# An antibody Fv against a Bacillota 3-hydroxyacyl-CoA dehydrogenase

The starting design was an antibody Fv seated against a helix of a 3-hydroxyacyl-CoA dehydrogenase from Bacillota. The target sequence may represent just one domain. All structures here were predicted, and every change in binding came from a computer model's assessment of them, with nothing measured.

Target: MLRYDYPYNGKRYLANLNTGEIHDLLNEKPQCQINEIINFKMADTYTEALVTLGFHTSYLKPNGCHYCLPSEDKG

Starting design: VH: EVQLVESGGGLVQPGGSLRLSCAASGFTVSSYEIHWVRQAPGKGLEWVGALDTDGDKQYNSNLKSRFTISRDTSKNTVYLQMNSLRAEDTAVYYCARANFPEDGYIFDYWGQGTLVTVSS VL: DIQMTQSPSSLSASVGDRVTITCRASESIRDFLSWYQQKPGKAPKLLIYNANSLQSGVPSRFSGSGSGTDFTLTISSLQPEDFATYYCKQLLYLPYTFGQGTKVEIK

In silico complex, binder last:
């Protein structure tokens, strides 16, 4: 289920600014280890997550999380 | 009605400074990304930089950190501070609002532009 | 930086013609490609986003196609108000970059 408290603010996607990994919190799994992610931005759409990642970390390749966003997992 | 109005352009000598304003109406400026794009006379468009909703900024690295973007939410206005101006900075400067329609990313509203002329 | 190369740089056409403009990115930008129309003295106007999505209020004679590196804007039947300069723009990697423009002139 979505996380409504700050800093998640009820938004669906999490862009990890340290790894380039994007998580879909509607499909969150324990393996995602969301609580361990400290440098991130929240987004309402996948496109916003990608753009936000590129805005802050142009050197990271975007990648969907294997567990919660496998359709965007590029390895 | 969403509107962006740029102002503050004019004639300036090389090495000088100008601050451009982008006054927003019909929306809260801190709720959207605001971008600056410029166009030299008779030339194409060049992205200058942007300010996101969290107040984070990014700049076109080709501009050598001579420009600074800021906002004043009480005036619903975004600023472009331009320093150490050069002849190649002569351009019409536009501000634009970004938006995320379903599965998209767009600049949906643009101002009319303000002309900056850098001439000795 | 991602280089965006438009072709042709200019073209002459008549009302009713089918016009095709191409845009090539120096590396994949997925579908993060917008097309803009600009008339003299005016700001750019968004036509197409996500490579092929028509912006609200834009006539259906405009269409976009492509993904990755090769993109096309098509005007199926050119109208008098379509004489303008057209730009593609990538929105995936900073700095966001525009093509050099394609000027569509009356024949």
């Amino acid at each position: 289920m979505l996380r409504y408290d700050y800093p998640y603010n009820g938004k669906r996607y999490l862009a990890n600014l340290n790894t380039g990994e994007i998580h879909d919190l509607l499909n969150e799994k324990p393996q995602c280890q969301i609580n361990e992610i400290i440098n991130f931005k929240m987004a309402d759409t996948y496109t916003e997550a990608l753009v936000t990642l590129g805005f802050h970390t142009s050197y990271l390749k975007p990648n969907g999380c294997h567990y919660c966003l496998p359709s965007e997992d590029k390895g | 009605e969403v509107q962006l109005v740029e102002s503050g352009g004019g004639l300036v000598q090389p090495g000088g400074s100008l601050r451009l304003s982008c006054a927003a109406s019909g929306f809260t400026v801190s709720s959207y990304e605001i971008h600056w794009v410029r166009q030299a006379p008779g030339k194409g468009l060049e992205w200058v930089g942007a300010l996101d909703t969290d107040g984070d900024k990014q700049y076109n690295s080709n501009l050598k950190s001579r420009f600074t973007i800021s906002r004043d939410t009480s005036k619903n206005t975004v600023y472009l501070q331009m320093n150490s101006l050069r002849a190649e900075d002569t351009a019409v400067y536009y501000c634009a609002r970004a938006n995320f329609p379903e599965d998209g990313y767009i600049f949906d509203y643009w101002g009319q532009g303000t002309l900056v002329t850098v001439s000795s | 930086d991602i280089q965006m190369t438009q072709s042709p740089s200019s073209l002459s056409a008549s009302v009713g013609d089918r016009v095709t403009i191409t845009c090539r990115a120096s590396e994949s930008i997925r579908d993060f490609l917008s097309w803009y129309q600009q008339k003299p003295g005016k700001a750019p106007k968004l036509l197409i986003y996500n490579a092929n999505s028509l912006q609200s209020g834009v006539p259906s004679r405009f269409s976009g196609s492509g993904s990755g590196t090769d993109f096309t804007l098509t005007i199926s039947s050119l109208q008098p108000e379509d004489f303008a300069t057209y730009y593609c723009k990538q929105l995936l990697y900073l700095p966001y970059t525009f093509g050099q423009g394609t000027k569509v002139e009356i024949k």

Numbering runs sequentially along each chain. Binder residues are labelled heavy or light, and all others belong to the target.

Heavy A50, heavy D52, heavy Q58 and light L94 surrounded the target's F55. Heavy D54 and heavy D56 formed salt bridges with K41, while heavy D52 hydrogen-bonded to H56. Toward the start of the helix, heavy F100 lay against E48 and V51, heavy Y105 against V51, and light F32 across T47, L50 and V51. The backbone of heavy D103 hydrogen-bonded to T47.

## Around F55 and V51

The first mutant changed D to L at heavy position 52 and Y to V at light position 96. It came out far behind the starting design in the prediction. Heavy L52 still touched F55 but could not hydrogen-bond to H56, a role that passed to heavy D56. Light V96 lost the tyrosine's faint contact with V51 and F55, and packing by heavy A50 and light F32 thinned. A loosened fit around the helix may have been the cost, though either mutation could be responsible.

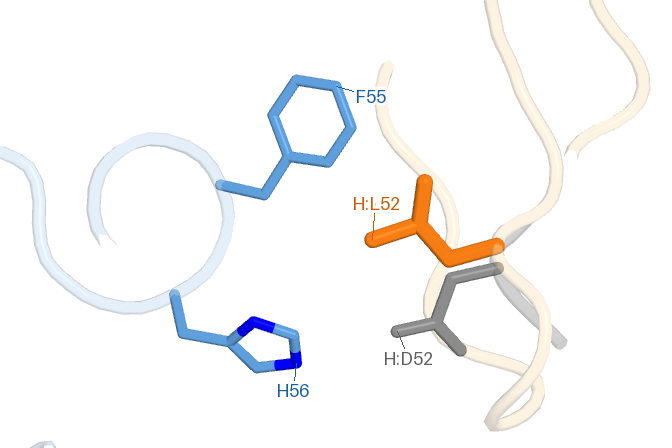
D to L at heavy 52 beside F55 and H56, with the old side chain gray, the new one orange and target residues blue. Only one of the repeated predictions is pictured each time, with dashes for its possible hydrogen bonds; a bond that most other predictions lack is treated as absent in the text.

Next came A to L at heavy 50 with Y to F at light 96, which finished about level in the prediction. Both new side chains rested on F55. Heavy D52 gave up F55 and H56 for a salt bridge with K41, and heavy D103 lost its bond to T47. Gains and losses apparently cancelled, and the starting sequence remained the working design.

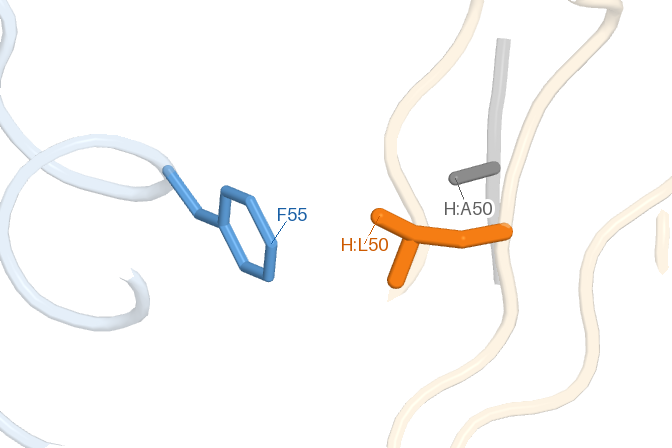
A to L at heavy 50, shown with target F55.

Changing D to H at heavy 103 and Y to L at heavy 105 put the prediction far behind. The histidine only grazed T47, and the backbone hydrogen bond was gone. Leucine still reached V51, but may have covered it less well than a flat ring.

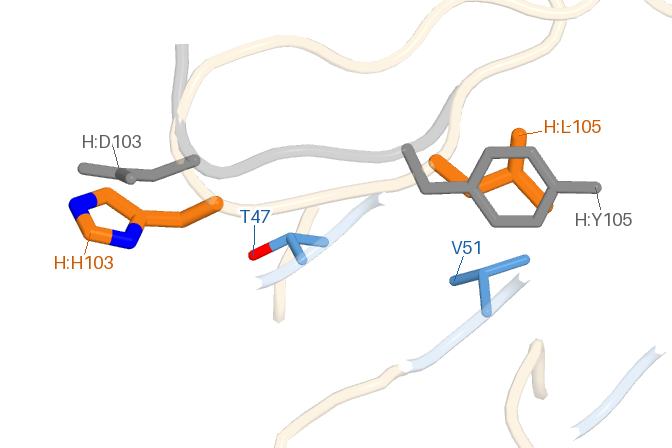
D to H at heavy 103 and Y to L at heavy 105, with target T47 and V51.

Another mutant combined Q to K at heavy 58, Y to V at heavy 105, L to F at light 94 and Y to K at light 96. It came out behind. Light F94 spread over V51, G54 and F55, and heavy V105 touched T47 and V51. However, heavy K58 lacked the glutamine's hydrogen bond to the F55 backbone, and light K96 barely reached V51. Two lysines near a greasy surface could have outweighed the added packing, since shielding a charge from water is costly.

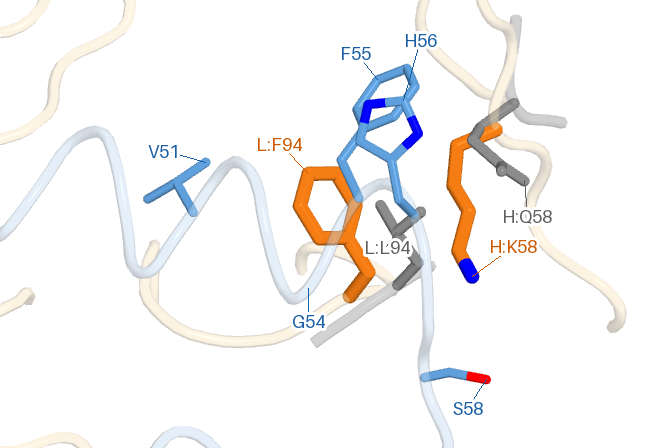
L to F at light 94 and Q to K at heavy 58, with target V51, G54, F55, H56 and S58.

## The light chain and the helix's far end

With Y to R at light 93 and L to V at light 94, the mutant came out ahead in the prediction. The tyrosine had made no lasting contact, whereas the arginine lay against G54 and S58. Light V94 kept F55 and added a backbone-to-backbone hydrogen bond with G54. Glycine leaves a helix's backbone exposed, and the shorter valine may have let the loop settle closer. Heavy D52 also gained a salt bridge with K41, while heavy Q58 lost its bond to F55. Both mutations entered the working design.

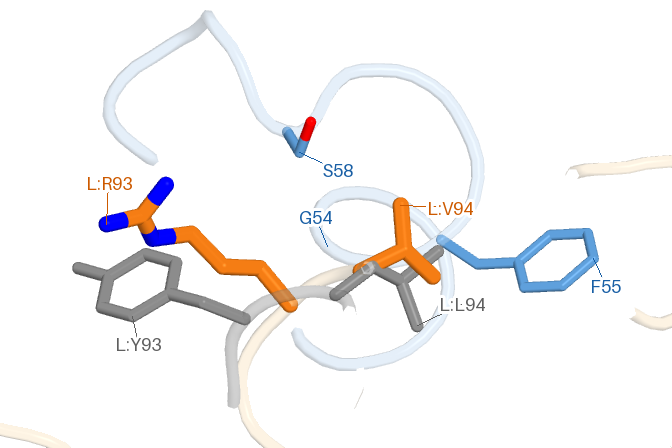
L to V at light 94 and Y to R at light 93, with target G54, F55 and S58.

Y to P at heavy 105, paired with V to W at light 94, fell behind that new working design. Tryptophan kept the G54 bond, added one to the F55 backbone and reached T57 and S58. Proline, though, lost hold of V51. Heavy D52 also lost its links to K41 and H56, heavy F100 left E48, and heavy E102 sat near that like-charged residue. The light chain's gains seemed to come at the heavy chain's expense.

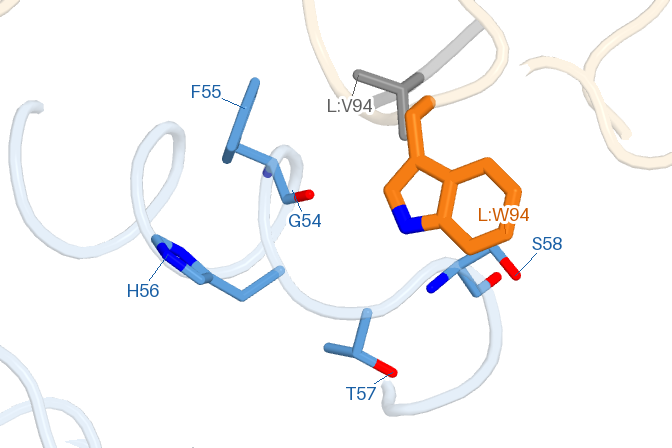
V to W at light 94, with target G54, F55, H56, T57 and S58.

The next mutant carried D to I at heavy 54, Y to L at heavy 105, L to R at light 91 and L to I at light 92. It landed far behind in the prediction. No reliable binding pose emerged, so its contacts could not be read. Removing an acid that paired with K41 and placing a charge near V51 were both plausible liabilities.

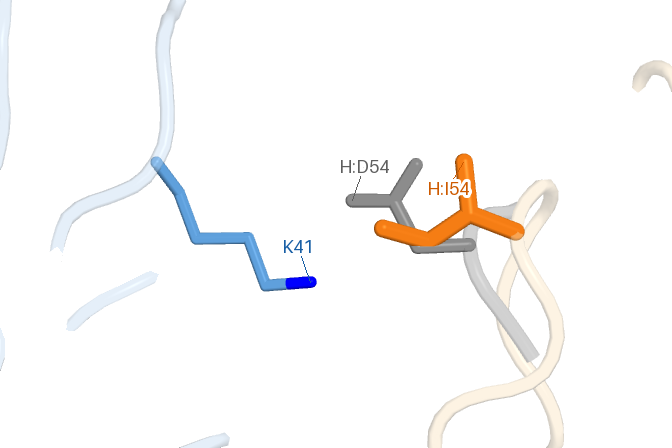
D to I at heavy 54 near target K41, with the mutant overlaid on the earlier design's pose.

Three light-chain mutations followed: R to W at 30, F to V at 32 and V to H at 94. The prediction placed them behind. Light W30 settled on L50 and P62, where arginine had made little contact, and light H94 kept G54 and F55 while adding S58. But light V32 only skimmed L50 and V51, suggesting that valine was too short to replace the ring. Heavy D52 lost its K41 salt bridge too.

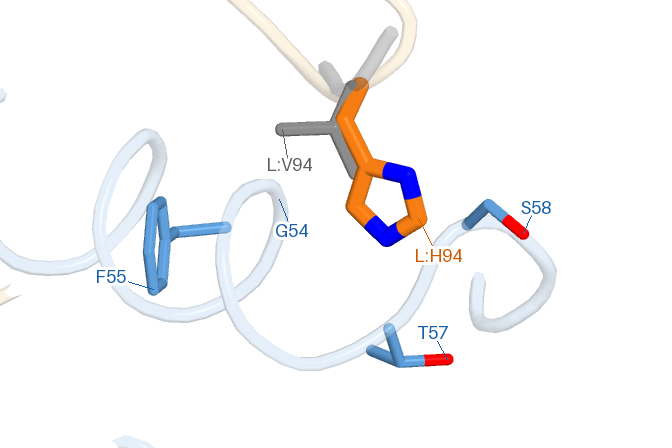
V to H at light 94, with target G54, F55, T57 and S58.

## The heavy-chain loops and their neighbours

A mutant with A to Y at heavy 50, D to A at heavy 56, Y to V at heavy 105 and F to N at light 32 came out far behind. The model could not place it with confidence. The original residues had touched F55, K41, H56 and the T47 to V51 stretch, so several parts of the interface were probably disturbed together.

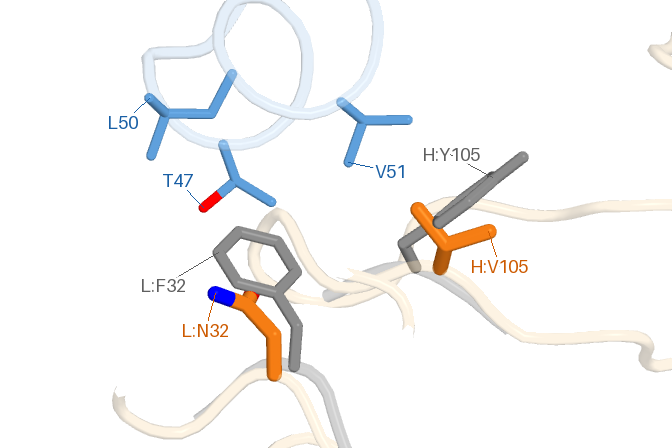
F to N at light 32 and Y to V at heavy 105, overlaid on the earlier design's pose with target T47, L50 and V51.

D to E at heavy 52 plus G to R at heavy 104 also trailed in the prediction. Glutamate preserved the aspartate's interactions with K41, F55 and H56 and added packing on H56. Arginine, like glycine, hardly touched T47. The contacts did not explain the drop, though the loop may have needed glycine's flexibility.

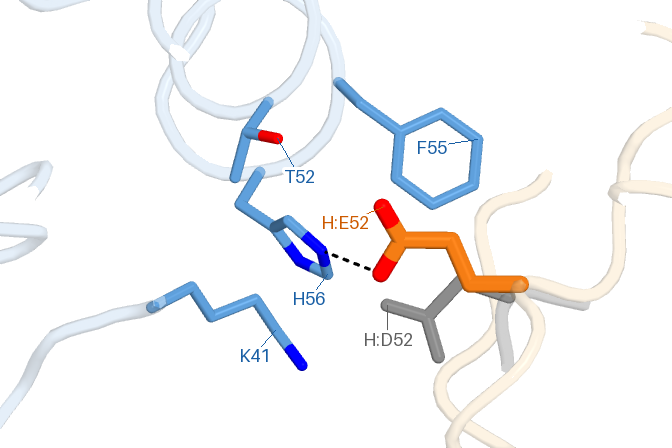
D to E at heavy 52, with target K41, T52, F55 and H56.

Swapping Q to W at heavy 58 and F to N at heavy 100 left the mutant far behind. It had no dependable pose. Tryptophan might have crowded F55, while asparagine removed the ring that had covered E48 and V51.

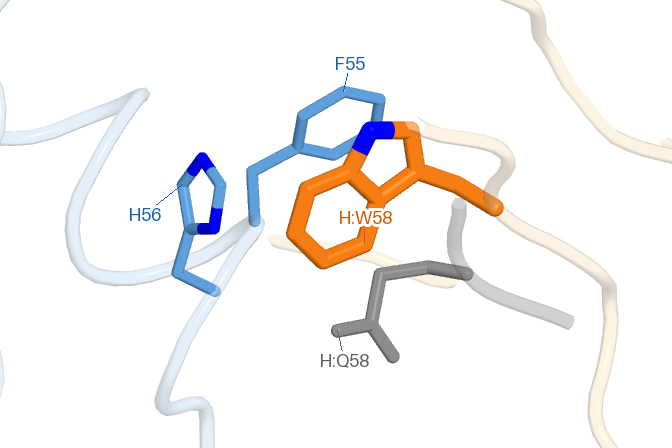
Q to W at heavy 58, with target F55 and H56.

Then came E to Y at heavy 33, Y to F at heavy 105, F to W at heavy 107 and L to F at light 92. This mutant came out ahead in the prediction. Heavy Y33 packed on both V51 and F55, where glutamate had made no stable contact. Heavy F105 stayed on V51, heavy W107 remained off the target, and light F92 only brushed G54. Trading an acid for a ring beside hydrophobic residues was the most visible gain, although it was never tested alone. All four joined the working design.

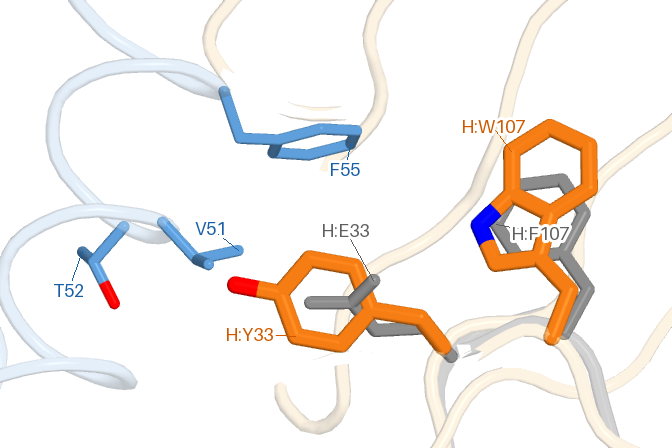
E to Y at heavy 33 and F to W at heavy 107, with target V51, T52 and F55.

## The K41 edge and the start of the helix

Against that design, D to T at heavy 56 with F to N at heavy 105 came out behind. Threonine touched F55 and H56 but gave up the K41 salt bridge. Asparagine still met V51, presumably as a poorer partner for its hydrocarbon surface, and heavy Y33 slipped off V51.

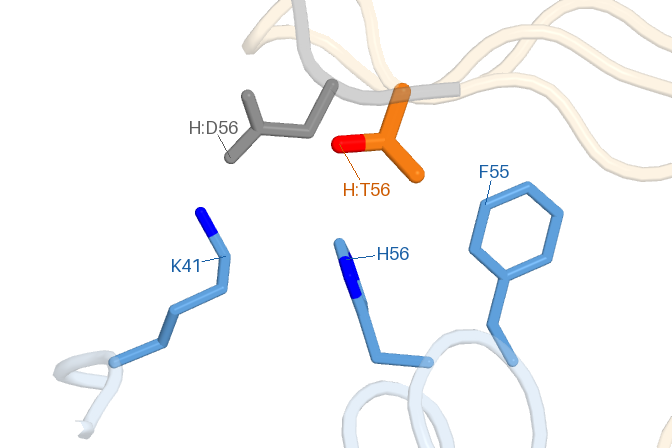
D to T at heavy 56, with target K41, F55 and H56.

The prediction also put F to D at heavy 100 with G to N at heavy 104 behind. A ring on E48 and V51 became a negative charge near E48, likely a repulsive pairing. Heavy N104 made no persistent contact. Heavy P101 moved onto E48 and V51, but heavy Y33 again lost V51.

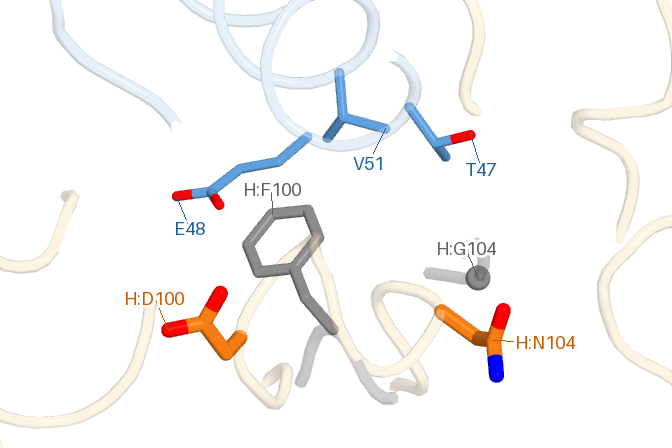
F to D at heavy 100 and G to N at heavy 104, with target T47, E48 and V51.

P to A at heavy 101, F to L at light 32 and L to A at light 91 together came out ahead in the prediction. Light L32 held L50 and V51 but released T47, which heavy F100 picked up. Light A91 just grazed V51, and heavy A101, like the proline, stayed clear of the target. Heavy Q58 regained its bond to F55, while light Y96 lost its packing there. Smaller residues may have let the loops settle better. All three were kept.

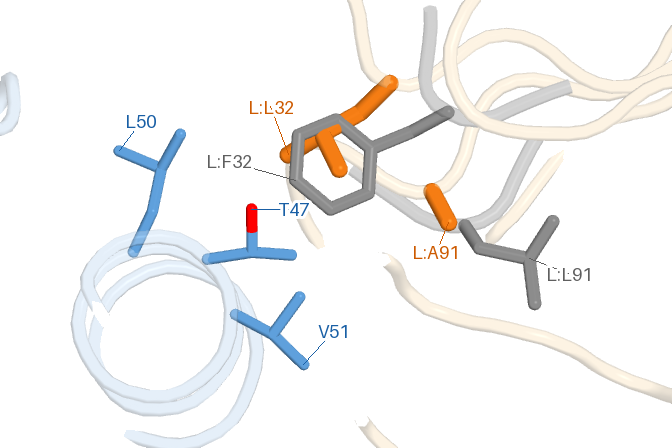
F to L at light 32 and L to A at light 91, with target T47, L50 and V51.

## What this surface wants

That last mutant was the best overall, far ahead of the start in predicted binding and with a confidently modelled interface.

Final design: VH: EVQLVESGGGLVQPGGSLRLSCAASGFTVSSYYIHWVRQAPGKGLEWVGALDTDGDKQYNSNLKSRFTISRDTSKNTVYLQMNSLRAEDTAVYYCARANFAEDGFIWDYWGQGTLVTVSS VL: DIQMTQSPSSLSASVGDRVTITCRASESIRDLLSWYQQKPGKAPKLLIYNANSLQSGVPSRFSGSGSGTDFTLTISSLQPEDFATYYCKQAFRVPYTFGQGTKVEIK

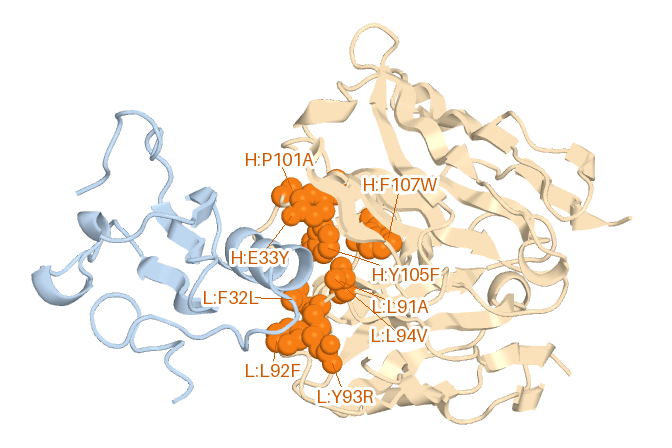
The final complex, with the target pale blue, the binder pale orange and side chains that differ from the start as orange spheres.

The predictions favored hydrophobic cover over L50, V51 and F55: aromatic rings at heavy 33, 100 and 105, and leucine or phenylalanine at light 32. At the helix's far end they favored arginine at light 93 with a compact valine at light 94, whose backbone met G54.

The favored rim was polar. Aspartates at heavy 52, 54 and 56 served K41 and H56, glutamine at heavy 58 bonded to the F55 backbone, and aspartate at heavy 103 bonded to T47.

Because every mutant carried several mutations, the warnings are inferences. The predictions argued against removing those aspartates, placing an acid beside E48, putting lysine or arginine near V51, or replacing heavy G104. Mutants with a non-aromatic residue at heavy 105 or a ring at light 94 always fell behind, even when they gained contacts.